# Reading an antibody interface with FecR

Our target was the iron dicitrate transport regulator FecR from Pseudomonadota, possibly just one domain of it: MEPWPADRQRQRLDDFVAELGRYRQGWLRCDPAVGHLRISGTFALGDSEQTLQALVDALPIRAQRRTRFWVTLTAA

Our starting binder was this antibody Fv: VH: EVQLVESGGGLVQPGGSLRLSCAASGFTLSSSNMHWVRQATGKGLEWVSGIIKNVIIVYPDSVKGRFTISRENAKNSLYLQMNSLRAGDTAVYYCARFLSHSEDKPNGKDVWGQGTTVTVSS VL: DIQMTQSPSTLSASVGDRVTITCRASQSVFRLLAWYQQKPGKAPKLLIYKADNLASGVPSRFSGSGSGTEFTLTISSLQPDDFATYYCKQNLLTPTFGQGTKVEIK

This is the structural model for those sequences.
């Protein structure tokens, strides 16, 4: 499945992260402190780990990993 | 040595199209945060597109729908397809790798090309 | 779009002066703010990243400060090589530049 998709217009980060979580195993959630951040653009969902790393590069957030299957995005 | 070289600029009529190229050497383009930035003569810098680690593509409203950023991994090259060009698109266009904020490197720096000139004029 | 507003737009100074340039963001950019130097006919050169980190090869007379919506670039003792135009850039997902500050010889 190649969901090179829909252009996003000021989507909440927590909503996007919930969507991204459907393309991977395990727990992926946004800390409430960063869930309100807005994102725009076109995002690849098929490589969910690289997309997660790209978000960490482009937003003031950090991926807090308890295991590779338990990830929370927190304020950087 | 890390380098970016732009090409493909030129004179084009309003409504026309032009494709800019940017050849990267010394690093892998697809794992980098790549951008196009333009500057009209005597004016400031204006960001016009980005592709982040091959998975995120972004544009400002001023060029969205008219410009398309892409890359060709086999050639380690970045492109900007510019359609429906207007006089206001006249500028020097730079290709750049922006420093990733998530890397904890004390000697970080951007990489910029020298620019290629696009002139939109009848 | 996050608007970045620099002040002053033009600044006249002498060699040896302390120079301060301010950049304001229309909403918080946290610490994701960079400063660039540009000379005529050249590509911009990164000076400061993440608000206060000196980029590779940049003289220590340059420093940055700030967070959130207000940021400052300081040149502690202006040198002849520092006459240039300076830009701030917020470095979030859709970056934007300030309009620039030209530093001229007095």
């Amino acid at each position: 499945m190649e969901p090179w998709p829909a252009d996003r217009q000021r989507q909440r980060l927590d909503d996007f992260v919930a969507e991204l979580g459907r393309y991977r195993q395990g727990w992926l959630r946004c800390d409430p402190a960063v869930g309100h951040l807005r994102i725009s653009g076109t995002f690849a969902l098929g490589d969910s780990e690289q997309t997660l790393q790209a978000l960490v590069d482009a937003l003031p957030i950090r991926a807090q990993r308890r295991t590779r299957f338990w990830v929370t995005l927190t304020a950087a | 040595e890390v380098q970016l070289v732009e090409s493909g600029g030129g004179l084009v009529q309003p409504g026309g199209s032009l494709r800019l190229s940017c050849a990267a050497s010394g690093f892998t383009l697809s794992s980098s945060n790549m951008h196009w930035v333009r500057q009209a003569t005597g004016k400031g810098l204006e960001w016009v597109s980005g592709i982040i680690k091959n998975v995120i593509i972004v544009y400002p409203d001023s060029v969205k729908g008219r410009f398309t950023i892409s890359r060709e991994n086999a050639k380690n090259s970045l492109y900007l397809q510019m359609n429906s060009l207007r006089a206001g698109d006249t500028a020097v266009y730079y290709c750049a790798r922006f420093l990733s904020h998530s890397e904890d490197k004390p000697n970080g720096k951007d990489v910029w090309g020298q620019g290629t000139t696009v002139t939109v004029s009848s | 779009d996050i608007q970045m507003t620099q002040s002053p737009s033009t600044l006249s100074a002498s060699v040896g002066d302390r120079v301060t340039i301010t950049c304001r963001a229309s909403q918080s950019v946290f610490r994701l703010l960079a400063w660039y130097q540009q000379k005529p006919g050249k590509a911009p050169k990164l000076l400061i990243y993440k608000a206060d980190n000196l980029a590779s090869g940049v003289p220590s007379r340059f420093s940055g400060s700030g967070s959130g919506t207000e940021f400052t670039l300081t040149i502690s003792s202006l040198q002849p090589d520092d006459f240039a135009t300076y830009y701030c850039k917020q470095n979030l997902l859709t970056p934007t530049f300030g309009q620039g500050t030209k530093v001229e010889i007095k």

Every structure and binding outcome I describe came from computation, with no experiment behind it. Antibody residues carry the label VH or VL and are numbered sequentially along each chain; unlabelled residues belong to FecR.

Picture the site as two neighbouring surfaces. One was a short strand and loop, Ile39 to Ala44, where CDR-H2 made backbone hydrogen bonds. The other was a helix, Gln50 to Ala58, whose Asp57 drew polar contacts from all three heavy-chain CDRs. The light chain covered the end of that helix and nearby Pro60. Each mutant was made from, and compared with, the best design so far, which I call the incumbent.

## Along the target helix

If I had to sum up the prediction for VH His101Asn + VL Asn91Met in a word, it'd be neutral. Like the histidine, VH Asn101 lay against Asp57 and hydrogen-bonded to its backbone, and it added a bond between the two backbones. VL 91 only grazed Ala58 with either side chain. The pair was not kept.

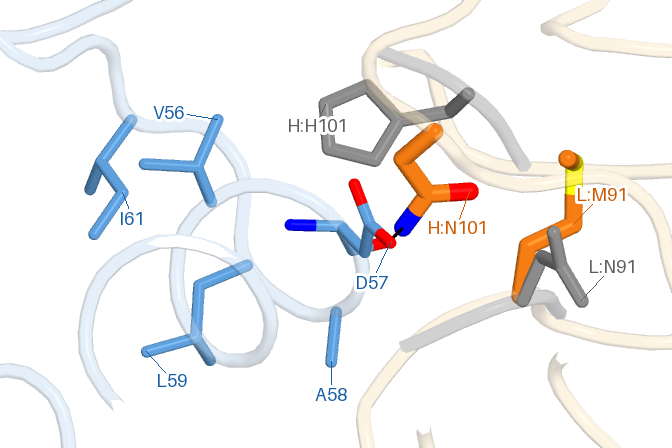
VH His101Asn + VL Asn91Met near Asp57 and Ala58, with old side chains gray, new ones orange and target residues blue. In every panel, a dashed line is a polar contact in that particular model; the text follows the consensus of the predictions, so the two can differ.

With VH Ser102Thr, predicted binding appeared unaffected. The serine had hydrogen-bonded to Asp57, whereas threonine, despite its own hydroxyl, hardly reached that residue. I infer that this particular bond was dispensable.

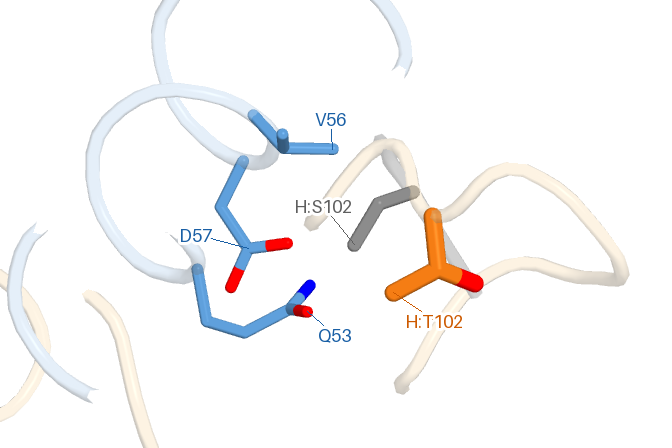
VH Ser102Thr beside Gln53, Val56 and Asp57.

My note on VH Val55Ser read: probably a neutral change in computed binding. Valine had rested on Ala44, Gln50 and Thr51. Serine gave up the packing on Ala44 but kept the backbone bond to it, and gained hydrogen bonds to Thr51. Polar contacts may have made up for the lost nonpolar surface.

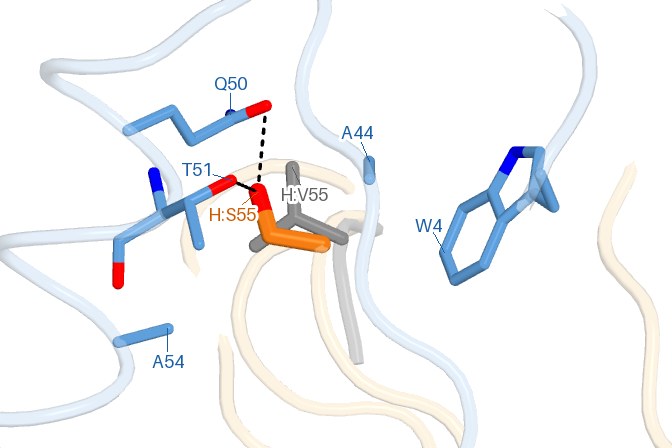
VH Val55Ser among Ala44, Gln50 and Thr51.

For modelled binding, VH Asn33Ser was inconsequential. Asparagine had hydrogen-bonded to Asp57, and the shorter serine found no lasting contact. Asp57 still had other partners, including a salt bridge from VH Lys53, which may have cushioned the loss.

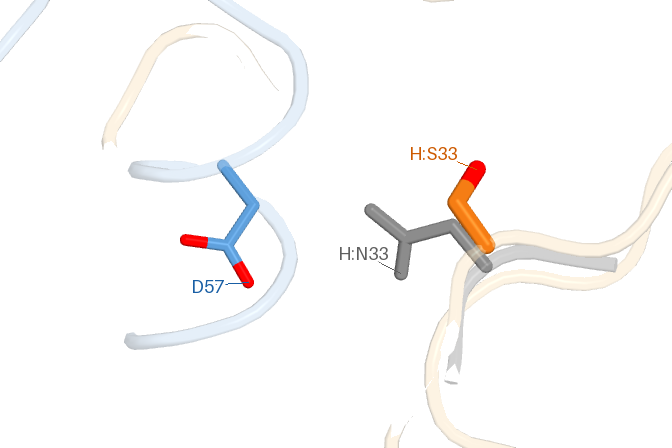
VH Asn33Ser opposite Asp57.

## Around Phe43 and the end of the helix

My short verdict on VH Ile56Thr + VH Ile57Gln would be far worse, as predicted binding goes. VH Ile56 had nestled against Phe43 and Ala54, while VH Ile57 had leaned on Trp4 and bonded to the backbone of Thr42. Their polar replacements merely brushed Thr42 and Gly41, respectively. Packing and backbone pairing vanished together, and I cannot divide the blame between the changes.

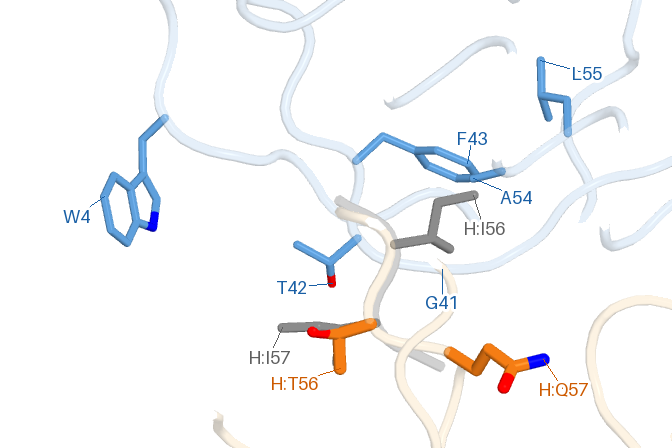
VH Ile56Thr + VH Ile57Gln with Trp4, Thr42, Phe43 and Ala54.

In the presence of VH Ser102Asn, computed binding looked much the same. Asparagine traded the hydrogen bond to Asp57 for one to the backbone of Val56, and settled against that valine. This position seemed to accept several small polar side chains.

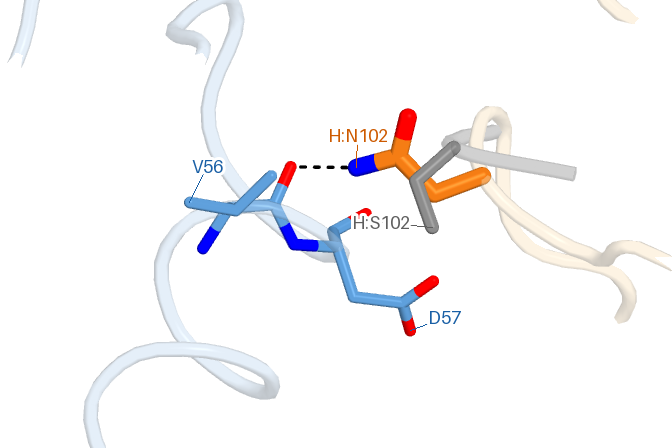
VH Ser102Asn next to Val56 and Asp57.

Beside VH Ile56Trp + VH Ile57His I wrote: predicted to be a worse binder. Tryptophan kept Phe43 and Ala54, spread onto Ile39, Gly41, Leu55 and Ala58, and hydrogen-bonded to the Ser40 backbone. Histidine held the backbone bond to Thr42 but lost Trp4. That loss, or crowding by the bulky indole, may have outweighed the wider footprint.

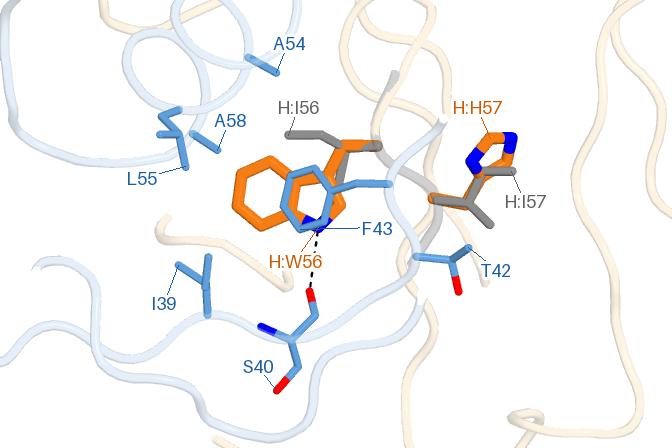
VH Ile56Trp + VH Ile57His with Ile39, Ser40, Thr42, Phe43 and Ala54.

For predicted binding, VH Ile56Ser + VL Leu93Ser was very harmful. The mutant could not be placed reliably on FecR, so I have no new contacts to describe. The isoleucine had covered Phe43 and Ala54, and the leucine Ile39 and Ala58. Shrinking both to serine plausibly stripped away much of the hydrophobic centre.

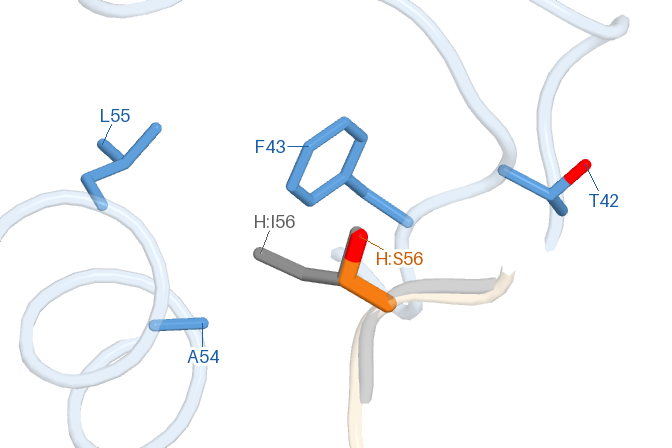
VH Ile56Ser with Thr42, Phe43, Ala54 and Leu55.

To sum up VH Ile56Gln alone, the prediction was far worse. Glutamine still met Phe43 and added a hydrogen bond to the Ser40 backbone, but it left Ala54, and neighbouring VH Val55 stopped packing against Ala44. Here the damage traced to one position. Burying an amide means stripping away its water, a cost the new bond may not have repaid.

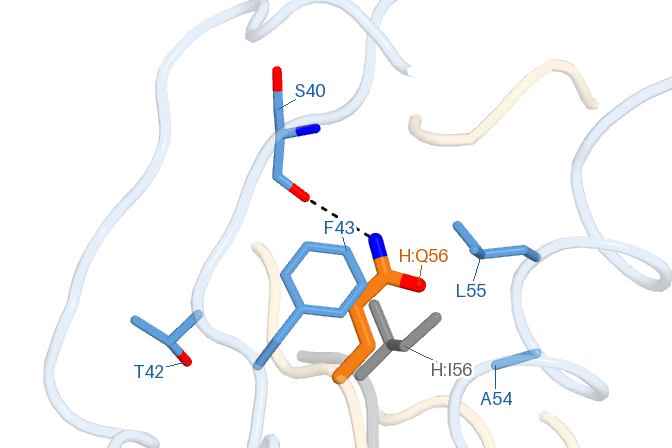
VH Ile56Gln near Ser40, Phe43 and Ala54.

With VH Ile56Tyr + VH Ser102Asn, modelled binding appeared diminished. Tyrosine lay along Ser40, Gly41 and Phe43 and bonded to the Ser40 backbone, abandoning Ala54. The asparagine engaged Val56 as it had when tested alone. Since that change had been neutral, tyrosine was the likelier cause. The starting design remained the incumbent.

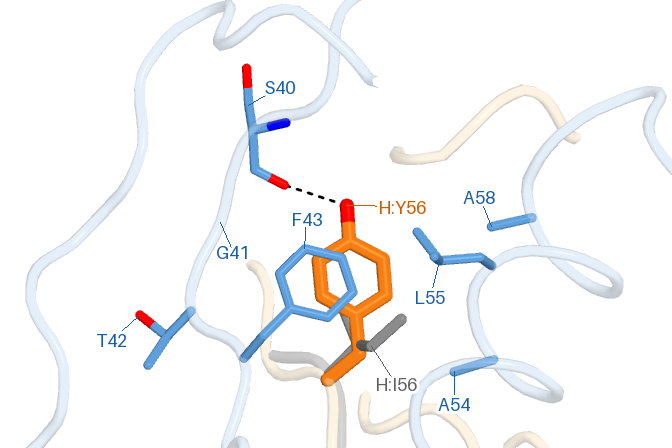
VH Ile56Tyr with Ser40, Gly41, Phe43 and Ala54.

## The helix face at Ala54 and Asp57

My annotation for VH Lys53Arg was: probably a better binder, by the computation. Lysine had touched Gln50 and Ala54 and formed a salt bridge with Asp57. Arginine kept the bridge and Ala54, left Gln50, and packed against Gln53 and Asp57. Its broad, flat guanidinium group probably fitted the helix better while supplying the same charge. This mutant became the incumbent.

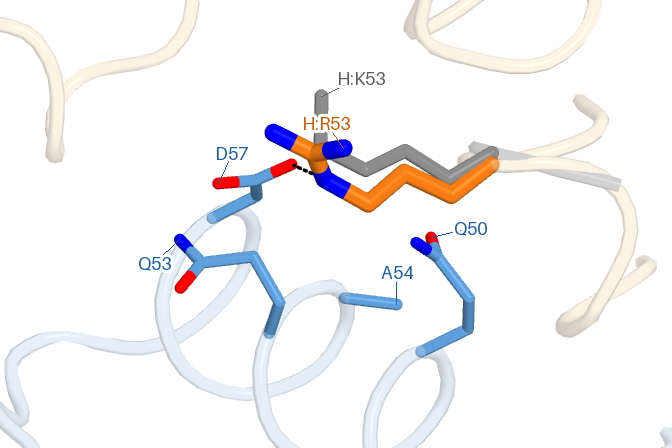
VH Lys53Arg facing Gln50, Gln53, Ala54 and Asp57.

For expected affinity, VH Arg53Gln + VL Phe30Leu was severely damaging. Glutamine kept Ala54 and made a backbone hydrogen bond to Gln50, but offered Asp57 a neutral hydrogen bond in place of the salt bridge. VL Leu30 retained Pro60 and lost Leu37, which the phenylalanine had reached in the incumbent. VL Leu93 also lost its backbone bond to Ala58. I suspect the missing charge, though this pair did not isolate it.

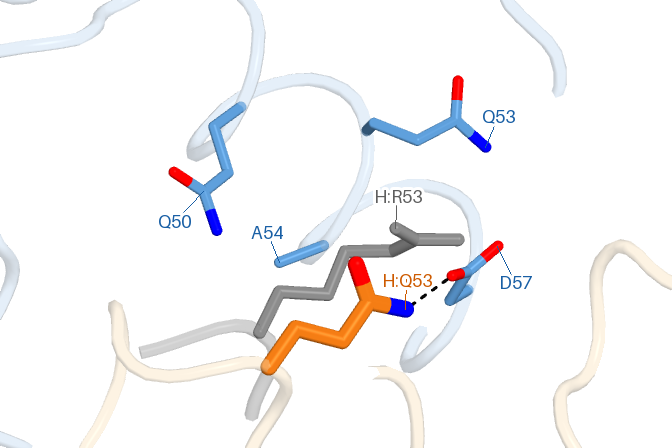
VH Arg53Gln facing Gln50, Gln53, Ala54 and Asp57.

If I had to put VH Ile56Met briefly, I'd say it was predicted to bind far worse. Methionine kept Phe43 but let go of Ala54, and VH Ser102 came away from Val56. Being hydrophobic was apparently not enough in this background, where the compact, branched shape of isoleucine may have mattered.

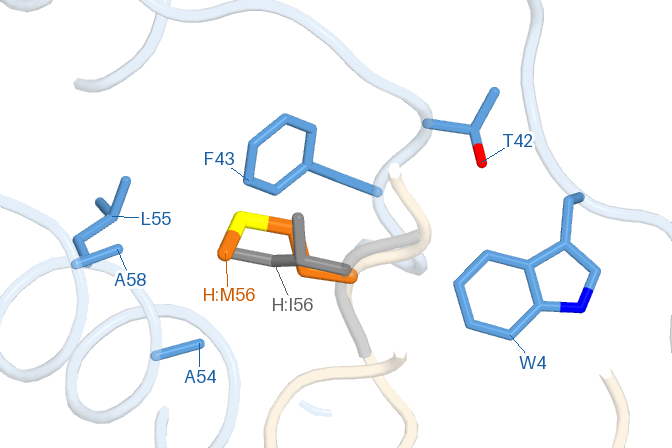
VH Ile56Met with Phe43, Ala54, Leu55 and Ala58.

## The CDR3 loops and the flanks of CDR-H2

In the presence of VH Val58Arg + VL Leu92Ala, predicted binding appeared greatly diminished. Valine had only skimmed Ser40 and Gly41, whereas arginine stretched over to Ala58 and bonded to its backbone. VL Ala92 still met Pro60. Elsewhere, the salt bridge from VH Lys64 to Asp7 disappeared, as did the packing of VH Val55 on Ala44. The long, charged side chain may have disturbed its surroundings, but either change could have contributed.

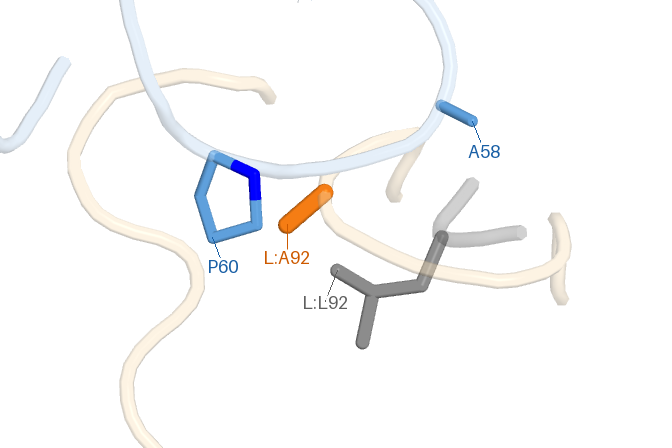
VL Leu92Ala beside Ala58 and Pro60.

I marked VH Pro106Ala as probably neutral for computed binding. Neither residue at this CDR-H3 position made lasting contact with FecR. Removing a proline can loosen a loop, and some contacts did shift elsewhere, with no apparent net effect.

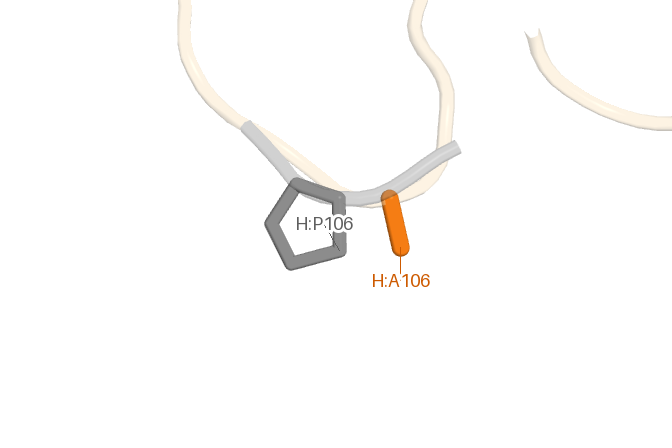
VH Pro106Ala, with no target residue near enough to draw.

For modelled binding, VH Asn54Gly + VL Leu93Met was beneficial. VH 54 only grazed Trp4, before and after. VL Met93 preserved the leucine's packing on Ile39 and Ala58 and its backbone bond to Ala58, while extending to Ser40, Phe43 and Leu59. The longer, flexible side chain seemed to fill the space between strand and helix, although glycine could also have eased the CDR-H2 turn. Both changes joined VH Arg53 in the incumbent.

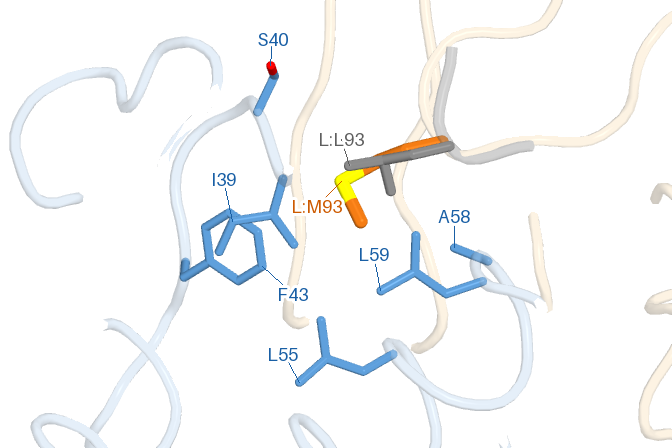
VL Leu93Met among Ile39, Ser40, Phe43, Ala58 and Leu59.

## CDR-H2 along Thr42 and Phe43

In a word, the prediction for VH Ile57Met + VH Val58Leu was neutral. VH Met57 kept the backbone bond to Thr42 and moved its packing from Trp4 to that threonine. VH Leu58 stayed at the fringe of Ser40 and Gly41. The salt bridge from VH Lys64 to Asp7 was lost here too, suggesting that it was not essential. The incumbent stood.

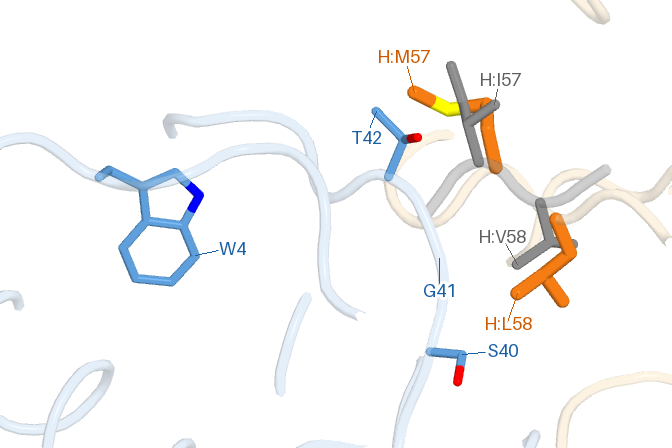
VH Ile57Met + VH Val58Leu with Trp4, Ser40, Gly41 and Thr42.

With VH Ile56Met made on this newer incumbent, predicted binding appeared unaffected. Methionine again held Phe43 and lost Ala54, while VL Met93 came off Phe43 and VL Leu92 gained Leu59. The same change had been very costly before VH Asn54Gly + VL Leu93Met arrived, so its effect seemed to depend on background. The contacts did not explain the difference, and isoleucine stayed.

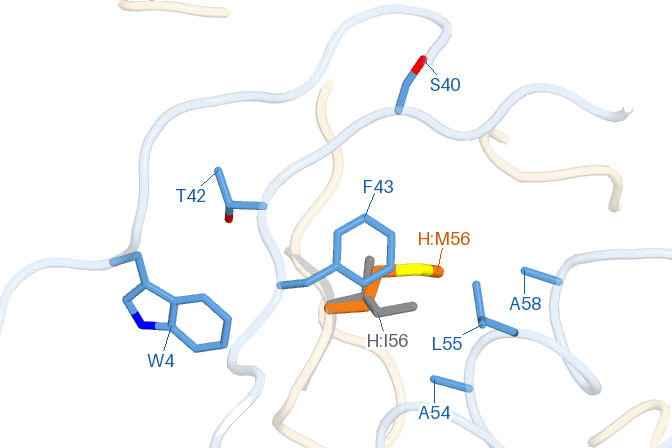
VH Ile56Met with Ser40, Phe43, Ala54 and Leu55.

## The interface as a whole

The best design carried VH Lys53Arg + VH Asn54Gly + VL Leu93Met. It was predicted to bind far better than the start, and its interface was modelled with confidence.

Here is its sequence: VH: EVQLVESGGGLVQPGGSLRLSCAASGFTLSSSNMHWVRQATGKGLEWVSGIIRGVIIVYPDSVKGRFTISRENAKNSLYLQMNSLRAGDTAVYYCARFLSHSEDKPNGKDVWGQGTTVTVSS VL: DIQMTQSPSTLSASVGDRVTITCRASQSVFRLLAWYQQKPGKAPKLLIYKADNLASGVPSRFSGSGSGTEFTLTISSLQPDDFATYYCKQNLMTPTFGQGTKVEIK

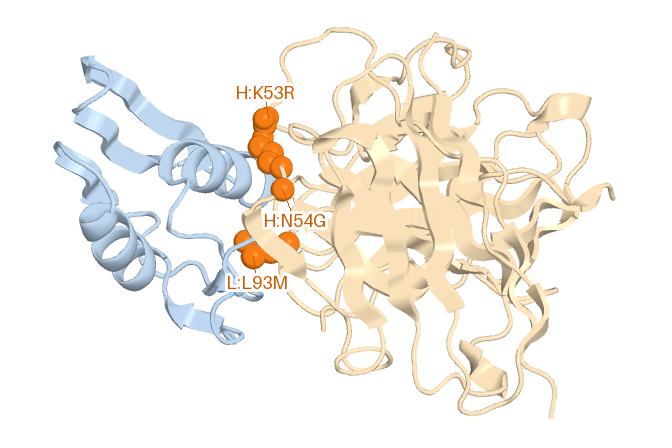
The whole final complex, with FecR pale blue, the antibody pale orange and the side chains that differ from the start as orange spheres.

So what did FecR want from a binder? On the helix, the predictions favored a positive side chain at VH 53 paired with Asp57, arginine above lysine. Between helix and strand they favored nonpolar packing: isoleucine at VH 56, spanning Phe43 and Ala54, and methionine at VL 93, tested only together with glycine at VH 54. Backbone hydrogen bonds framed that centre in every incumbent, from VH 55 to Ala44, VH 57 to Thr42 and VL 93 to Ala58.

The predictions were permissive toward the polar swaps at VH 33, 55, 101 and 102, none of which brought a gain. They disfavored mutants with polar or aromatic residues at VH 56, even when these added contacts, and tolerated methionine there only in the final background. They also argued against the pairs that removed the charge at VH 53 or introduced one at VH 58. Overall, they favored keeping the Asp57 salt bridge and the backbone pairing, with well-fitted nonpolar side chains around Phe43.